The target is a transglutaminase domain-containing protein from Gammaproteobacteria, and the sequence used here may be just one domain of it. The binding site is mostly helical, a stretch of hydrophobic side chains bordered by charged and polar ones.

Target sequence: MSVWHDALENGLLPLEETGLYCDGMTYVISHLLRKADIPHRCYMGYVKDEKRGDLVAPHCWVEPEGDGDWIVDLRLRTWLGDDDEVPHAVFQLAGWSRFTYRG

The starting design is a 92-residue minibinder: NSSDFFRRLFQLALNVIELLVDNFDDETKEKFIKHFVKFLKAFLKYFKRHKGGGSSIHIEISESQMKIIRYFLRNPGELRELFREFLEVMSN

Folding the sequences together gives this model.
């Protein structure tokens, strides 16, 4: 985790205390990033758990622009369980080969 | 400029605080404080590494955000100490 991405994660984590679903969460995160002039893209699509064969659809998430295939997703564990093996918050997708994000 | 990217993250954190503060109970506020402490530690680590660059960083803080900051500074603990260090680093 880079220092910048660790800070991004900790800045956004308070939002997990809201009751927003992935679409509302993505909207709010995007609004806050834009207000802070942080470039990003929002995606809607699906996430596949390649180990269990489970499909989470529809699903929404945010990708900050820049190197490293970073994902911001505070709501995947809502569907797949509160489990350390499920990615959460700010992470590099390359470190999570079990999961496929398609948007 | 990488210092500008960290200024944007500090502004993001303040925007999140401003959005959420009126809707938090005391338990939720404690969870938020833990996250913000981790944010400040990462922020200070970056600035200590790059302070020798000679650049000043300007952060625009609204009156509502300043009210929130004053609230945290009045409460003893790790957050207050980190804020004091932050202010020392930001002052020339």
């Amino acid at each position: 985790m880079s220092v910048w991405h660790d800070a991004l994660e900790n800045g956004l984590l308070p939002l997990e205390e809201t009751g927003l679903y992935c679409d509302g969460m993505t909207y709010v995160i995007s609004h806050l990033l834009r207000k802070a002039d942080i470039p990003h893209r929002c995606y809607m699509g699906y996430v596949k758990d390649e180990k269990r064969g489970d499909l989470v659809a529809p699903h929404c998430w945010v990708e900050p622009e820049g190197d490293g295939d970073w994902i911001v997703d505070l709501r995947l564990r809502t569907w797949l369980g509160d489990d350390d093996e499920v990615p959460h918050a700010v992470f590099q997708l390359a470190g999570w080969s079990r999961f496929t994000y398609r948007g | 400029n990488s210092s500008d990217f960290f200024r944007r993250l500090f502004q993001l954190a303040l925007n999140v605080i401003e959005l959420l503060v009126d809707n938090f109970d005391d338990e939720t506020k404690e969870k938020f404080i833990k996250h913000f402490v981790k944010f400040l530690k990462a922020f200070l680590k970056y600035f200590k590494r790059h302070k020798g660059g000679g650049s000043s960083i300007h952060i625009e803080i609204s009156e509502s955000q300043m009210k929130i900051i004053r609230y945290f500074l009045r409460n003893p603990g790790e957050l207050r100490e980190l804020f004091r260090e932050f202010l020392e680093v930001m002052s020339n």

Every structure and binding outcome here comes from computation, and none from measurement.

The binder starts with two helices against the site. Its first helix meets target Trp4, Leu8, Leu12, Leu15 and Leu32, with binder Arg8 forming a salt bridge to target Asp37. Its second helix runs past target Val3, Ala7, Asn10, Pro14 and Glu17. Each new design is made from the working design, meaning the best one so far.

Asn15→Tyr + Val16→His + His35→Phe makes the binder far less likely to bind, by the model. Binder Val16 sat against target Pro14 and Leu15, while Asn15 touched target Lys35 and His35 lay over target Leu13 and Pro14. A polar histidine may suit valine's hydrophobic spot poorly, but the model cannot place this variant reliably, so that is an inference.

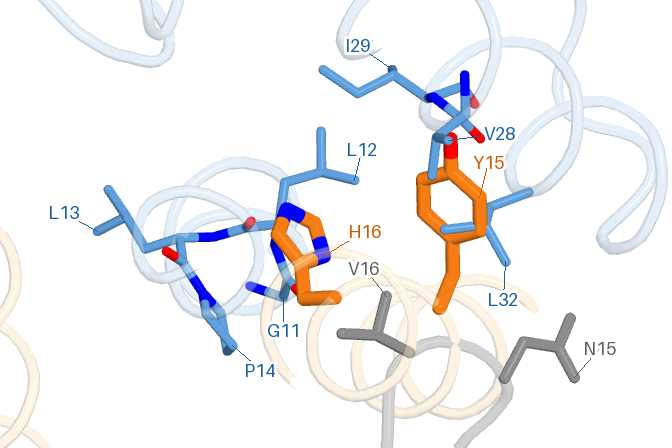
Val16→His and Asn15→Tyr overlaid on the earlier pose near target Leu12, Pro14 and Leu32, with old side chains gray, new ones orange and target residues blue. Dashes in these pictures mark polar contacts in a single prediction; the text goes by what most predictions agree on, which may be fewer bonds.

With Asn15→Thr + Lys31→Val + Phe39→Val, the model rates binding less likely. Binder Phe39 covered target Ala7 and Asn10, and Lys31 only grazed target Glu17. Valine has less reach than phenylalanine, and all three new residues branch close to the backbone, which helices tend to dislike. The new contacts are uncertain, and either effect could contribute.

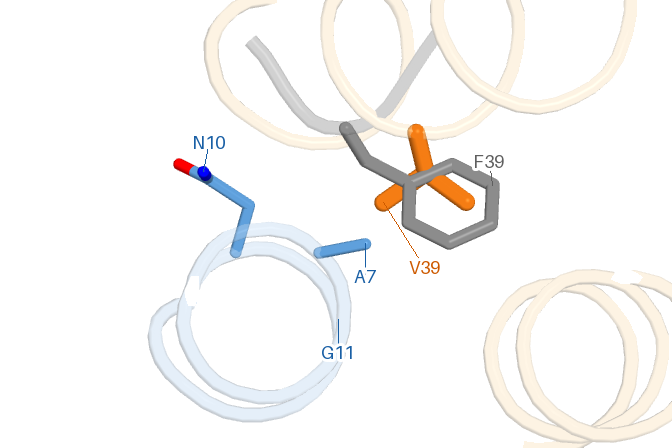
Phe39→Val beside target Ala7, Asn10 and Gly11.

Phe5→Ile + Phe6→Leu + Leu12→Thr is predicted to be much less likely to bind. Both binder phenylalanines touched target Trp4, and binder Leu12 nestled among target Leu12, Leu32, Leu33 and Ile38. No dependable complex emerges, though a small, polar threonine would probably leave that hydrophobic pocket underfilled.

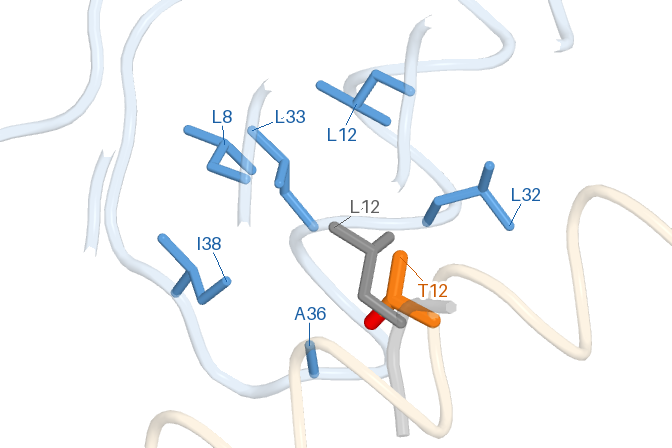
Leu12→Thr among target Leu12, Leu32, Leu33 and Ile38.

Next comes Phe6→Leu + Leu12→Trp + Asn15→Met, which the model finds far less likely to bind. The same pocket is now offered tryptophan, which may be too bulky for a space that fits leucine. With the placement uncertain, the changes beside target Trp4 and Lys35 could share the blame.

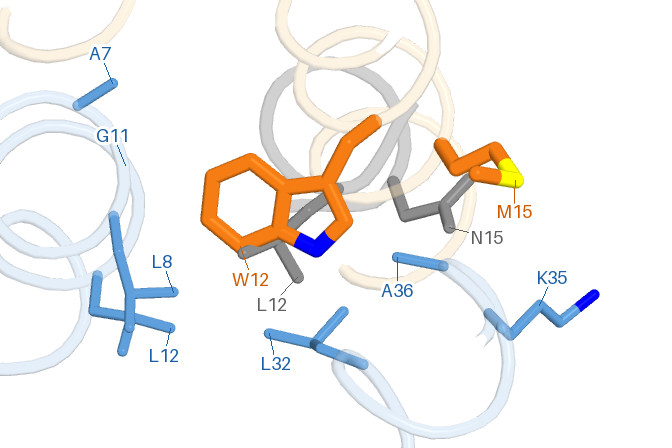
Leu12→Trp and Asn15→Met near target Leu8, Leu12, Leu32 and Lys35.

Phe39→Tyr alone lowers the predicted likelihood of binding. It adds just a hydroxyl to the ring that lay on target Ala7 and Asn10. That group may lack room or a hydrogen-bond partner, although the modelled complex is too uncertain to tell.

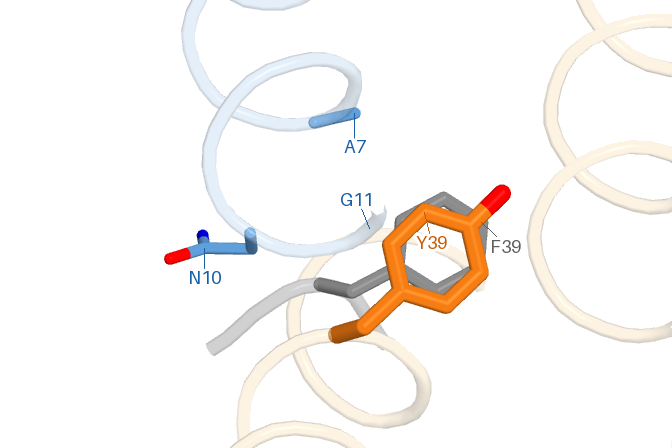
Phe39→Tyr beside target Ala7, Asn10 and Gly11.

For Arg8→Val + Leu12→Tyr + Leu20→Tyr, the computed chance of binding falls sharply. Binder Arg8 had both a salt bridge to target Asp37 and a hydrogen bond to its backbone, and a valine side chain can make neither. The tyrosines bring large, polar-tipped rings to the leucine pocket and to target Pro14 and Leu15. Where they would settle is unresolved.

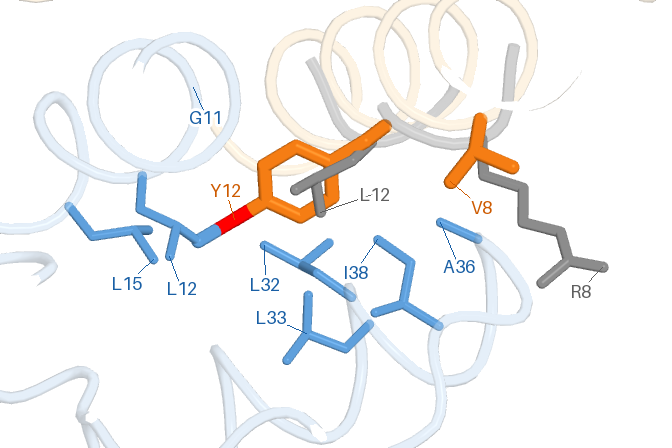
Leu12→Tyr and Arg8→Val near target Leu12, Leu32, Leu33 and Ile38.

By the model, Leu20→Met + Lys31→Asn + Phe39→Tyr is less likely to bind. Tyrosine at binder position 39 was already unfavorable alone and may be enough to explain this. Without a trustworthy structure, little can be said about methionine near target Pro14 or asparagine near target Glu17.

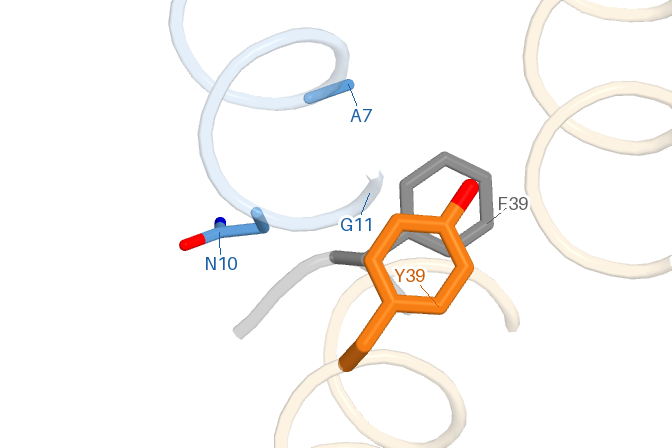
The Phe39→Tyr mutation of this design, with target Ala7, Asn10 and Gly11.

Arg8→Trp + Asn15→Leu + His35→Met leaves the binder much less likely to bind in the prediction. Three polar side chains become hydrophobic, including those next to target Asp37 and Lys35. The model finds no convincing arrangement, perhaps because this charged edge of the site prefers polar partners.

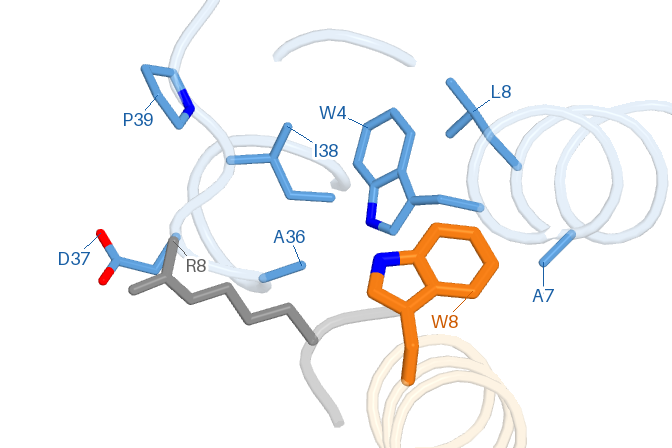
Arg8→Trp near target Trp4, Asp37 and Ile38.

The model judges Leu9→Arg + Lys31→Glu + Phe32→Tyr far less likely to bind. Binder Leu9 rested against target Trp4 and Leu8, where a charge would be costly to bury. Binder Glu31 might also repel target Glu17, and the ring beside target Pro14 gains a hydroxyl. These readings rest on the old contacts, since the new ones are unreliable.

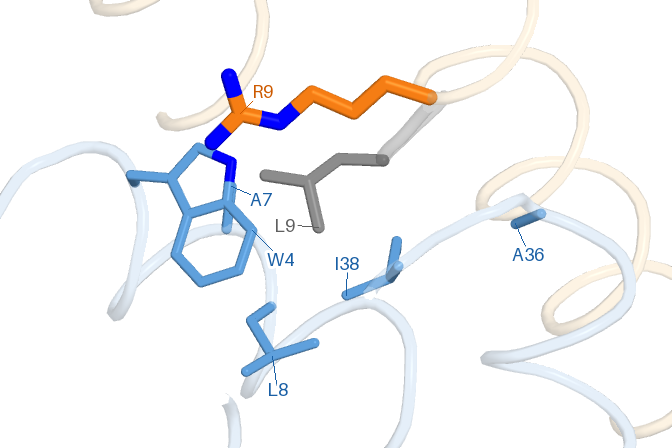
Leu9→Arg overlaid on the earlier pose, near target Trp4, Ala7 and Leu8.

Gln11→Arg + Phe39→Lys + Ala42→Lys makes predicted binding much less likely. Binder Gln11 only brushed target Ala36, but Phe39 and Ala42 both sat against target Ala7. Two long, charged lysines are plausibly a poor cover for that small nonpolar residue, though no clear complex is available to show it. The starting sequence remains the working design.

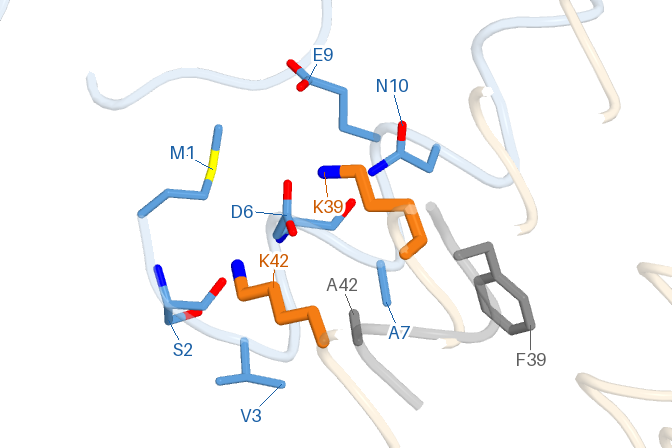
Phe39→Lys and Ala42→Lys overlaid on the earlier pose, near target Asp6, Ala7 and Asn10.

Phe5→Arg alone makes the binder far more likely to bind, by the model, and becomes the working design. Arginine keeps the contact and backbone hydrogen bond that phenylalanine had with target Trp4. Elsewhere, binder Leu9, Ile17 and Phe24 pick up target Ala7, Pro14 and Glu17, respectively. The unchanged local contacts do not explain so large a gain, but removing the ring may let the binder settle better overall.

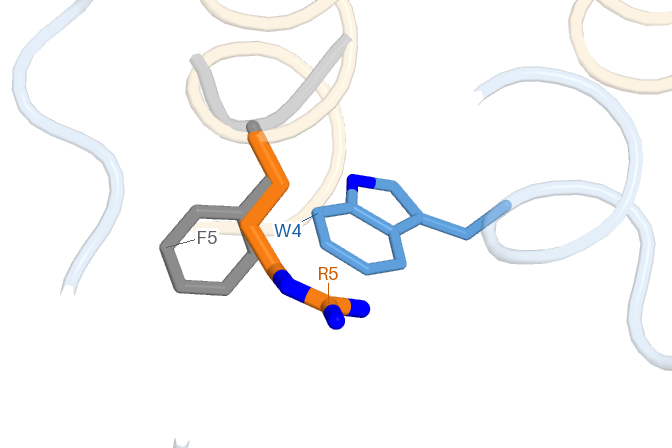
Phe5→Arg beside target Trp4.

Adding Gln11→Glu + Leu12→Tyr + Ala42→Arg gives a design that the model considers far less likely to bind. An aromatic ring again replaces the leucine in the target's pocket, and a long arginine replaces the alanine beside target Asp6 and Ala7. The complex is poorly defined, but crowding in the pocket would fit the earlier results.

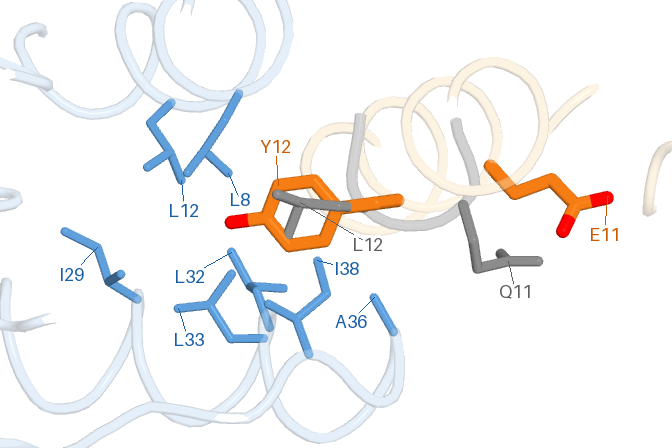
Leu12→Tyr and Gln11→Glu near target Leu12, Leu32, Ala36 and Ile38.

With Leu9→Lys, binding is predicted to be much less likely. Binder Leu9 touched target Trp4, Ala7 and Leu8, all nonpolar. Although the lysine cannot be placed with confidence, this single mutation shows that the position matters, probably because the patch tolerates charge badly.

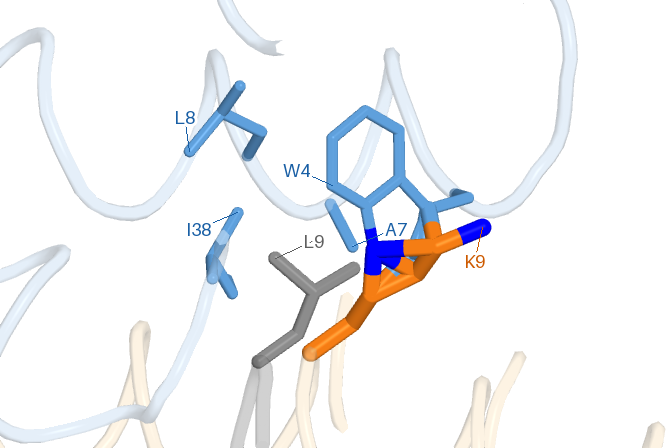
Leu9→Lys among target Trp4, Ala7, Leu8 and Ile38.

Leu9→Phe + Leu20→Tyr + Phe24→Val steeply reduces the modelled likelihood of binding. Rings replace the binder leucines facing target Trp4 and Leu8 at one end and Pro14 and Leu15 at the other. Meanwhile, the binder loop residue against target Glu17 and Thr18 shrinks. A shape mismatch is plausible, but there is no firm structure to locate it.

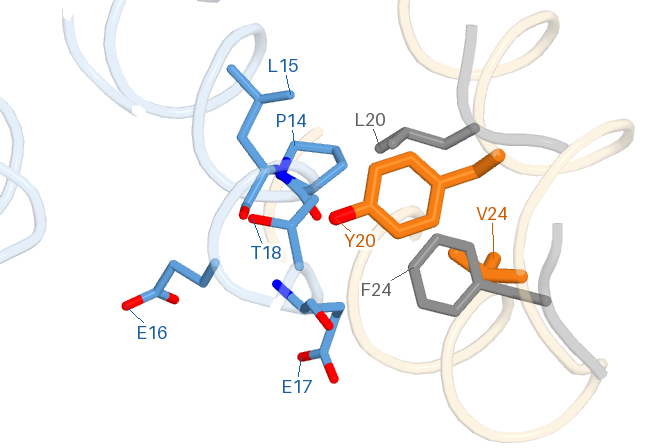
Leu20→Tyr and Phe24→Val overlaid on the earlier pose, near target Pro14, Leu15, Glu17 and Thr18.

The model rates Arg7→Ile + Leu19→Phe + Ala42→Ile more likely to bind, and all three mutations join Arg5 in the working design. Binder Leu19 touched only target Leu32, whereas Phe19 also reaches target Leu15 and Val28. Binder Ile42 keeps target Asp6 and Ala7 and adds Asn10. Binder position 7 has no consistent contact before or after.

Fuller hydrophobic coverage is a reasonable explanation, though no mutation is isolated. Contacts shift elsewhere too: binder Val16 gains target Leu32, while target Glu17 loses binder Phe24 and Thr28 and trades its salt bridge with binder Lys31 for simple contact.

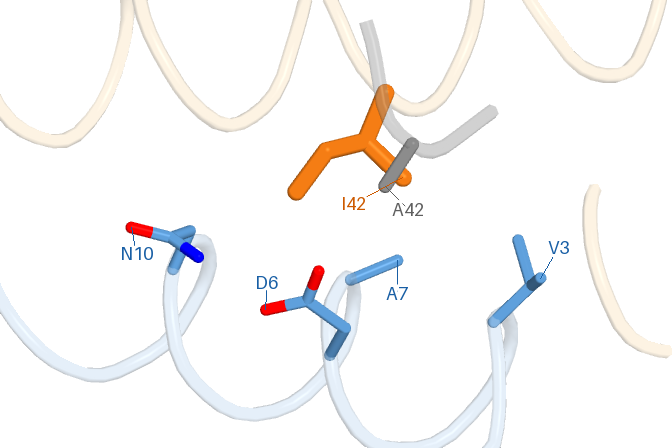
Ala42→Ile beside target Val3, Asp6, Ala7 and Asn10.

Arg5→Met + Asn15→Gln + Phe36→Asn is far less likely to bind, according to the model. Binder Met5 retains the interactions with target Trp4, and Gln15 still touches target Lys35, so the contacts do not account for the drop. Binder position 36 hardly meets the target in either form. Its phenylalanine might instead support the binder's own fold, a job asparagine would do poorly.

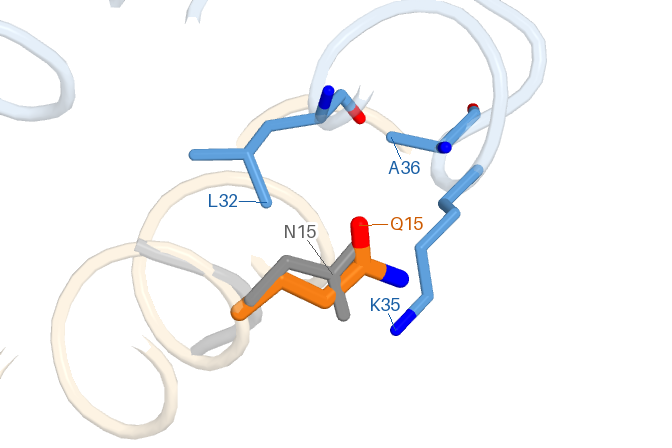
Asn15→Gln near target Leu32, Lys35 and Ala36.

Arg5→Ala leaves the predicted likelihood of binding essentially unchanged, and the working design keeps arginine. Alanine stops packing against target Trp4 but preserves the backbone hydrogen bond. This suggests that the earlier gain owed more to losing phenylalanine than to arginine's charge or length.

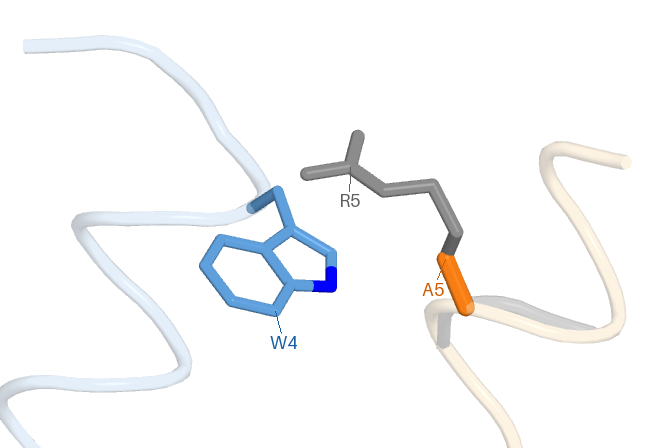
Arg5→Ala beside target Trp4.

With Phe6→Ala + Asn15→Asp + Val16→Thr, the binder is more likely to bind, by the model, and the mutations are kept. Binder Asp15 adds a salt bridge to target Lys35, which asparagine merely touched. Binder Thr16 holds target Leu15 and Leu32 but lets go of Pro14, and Ala6 gives up target Val3 and Trp4. Elsewhere, binder Phe24 and Thr28 regain target Glu17, and binder Phe19 loses target Leu32. The new charge pair is an appealing explanation, but the three mutations were only tested together.

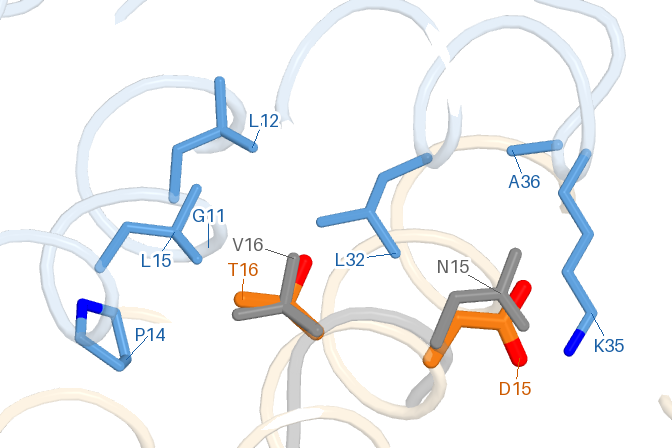
Val16→Thr and Asn15→Asp near target Pro14, Leu15, Leu32 and Lys35.

That makes the best design Phe5→Arg + Phe6→Ala + Arg7→Ile + Asn15→Asp + Val16→Thr + Leu19→Phe + Ala42→Ile. It has a confidently predicted interface and, by the model, is far more likely to bind than the start.

Final sequence: NSSDRAIRLFQLALDTIEFLVDNFDDETKEKFIKHFVKFLKIFLKYFKRHKGGGSSIHIEISESQMKIIRYFLRNPGELRELFREFLEVMSN

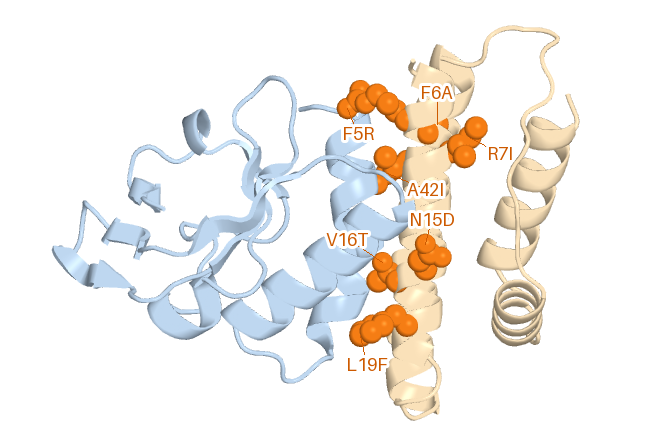
The whole final complex, with the target pale blue, the binder pale orange and the side chains that differ from the start as orange spheres.

Against this target, the predictions favor a closely fitted hydrophobic center. That means binder Leu9 against target Trp4, Ala7 and Leu8, binder Leu12 in the pocket of target Leu12, Leu32, Leu33 and Ile38, and binder Leu20 on target Pro14 and Leu15. Over target Ala7 and Asn10, they prefer phenylalanine to tyrosine at binder position 39. Larger hydrophobic residues appear welcome at binder positions 19 and 42, where phenylalanine and isoleucine arrived together.

Around that center, the favored design pairs opposite charges: binder Arg8 with target Asp37, binder Asp15 with target Lys35, and binder Lys31 with target Glu17. At binder position 5, arginine does far better than phenylalanine, and alanine serves about as well as arginine.

The clearest thing to avoid is a positive charge at binder position 9. Designs that resize Leu12, put tyrosine at position 20, or give up Arg8 or Phe36 also fare badly in the predictions, though that evidence comes only from combined mutations.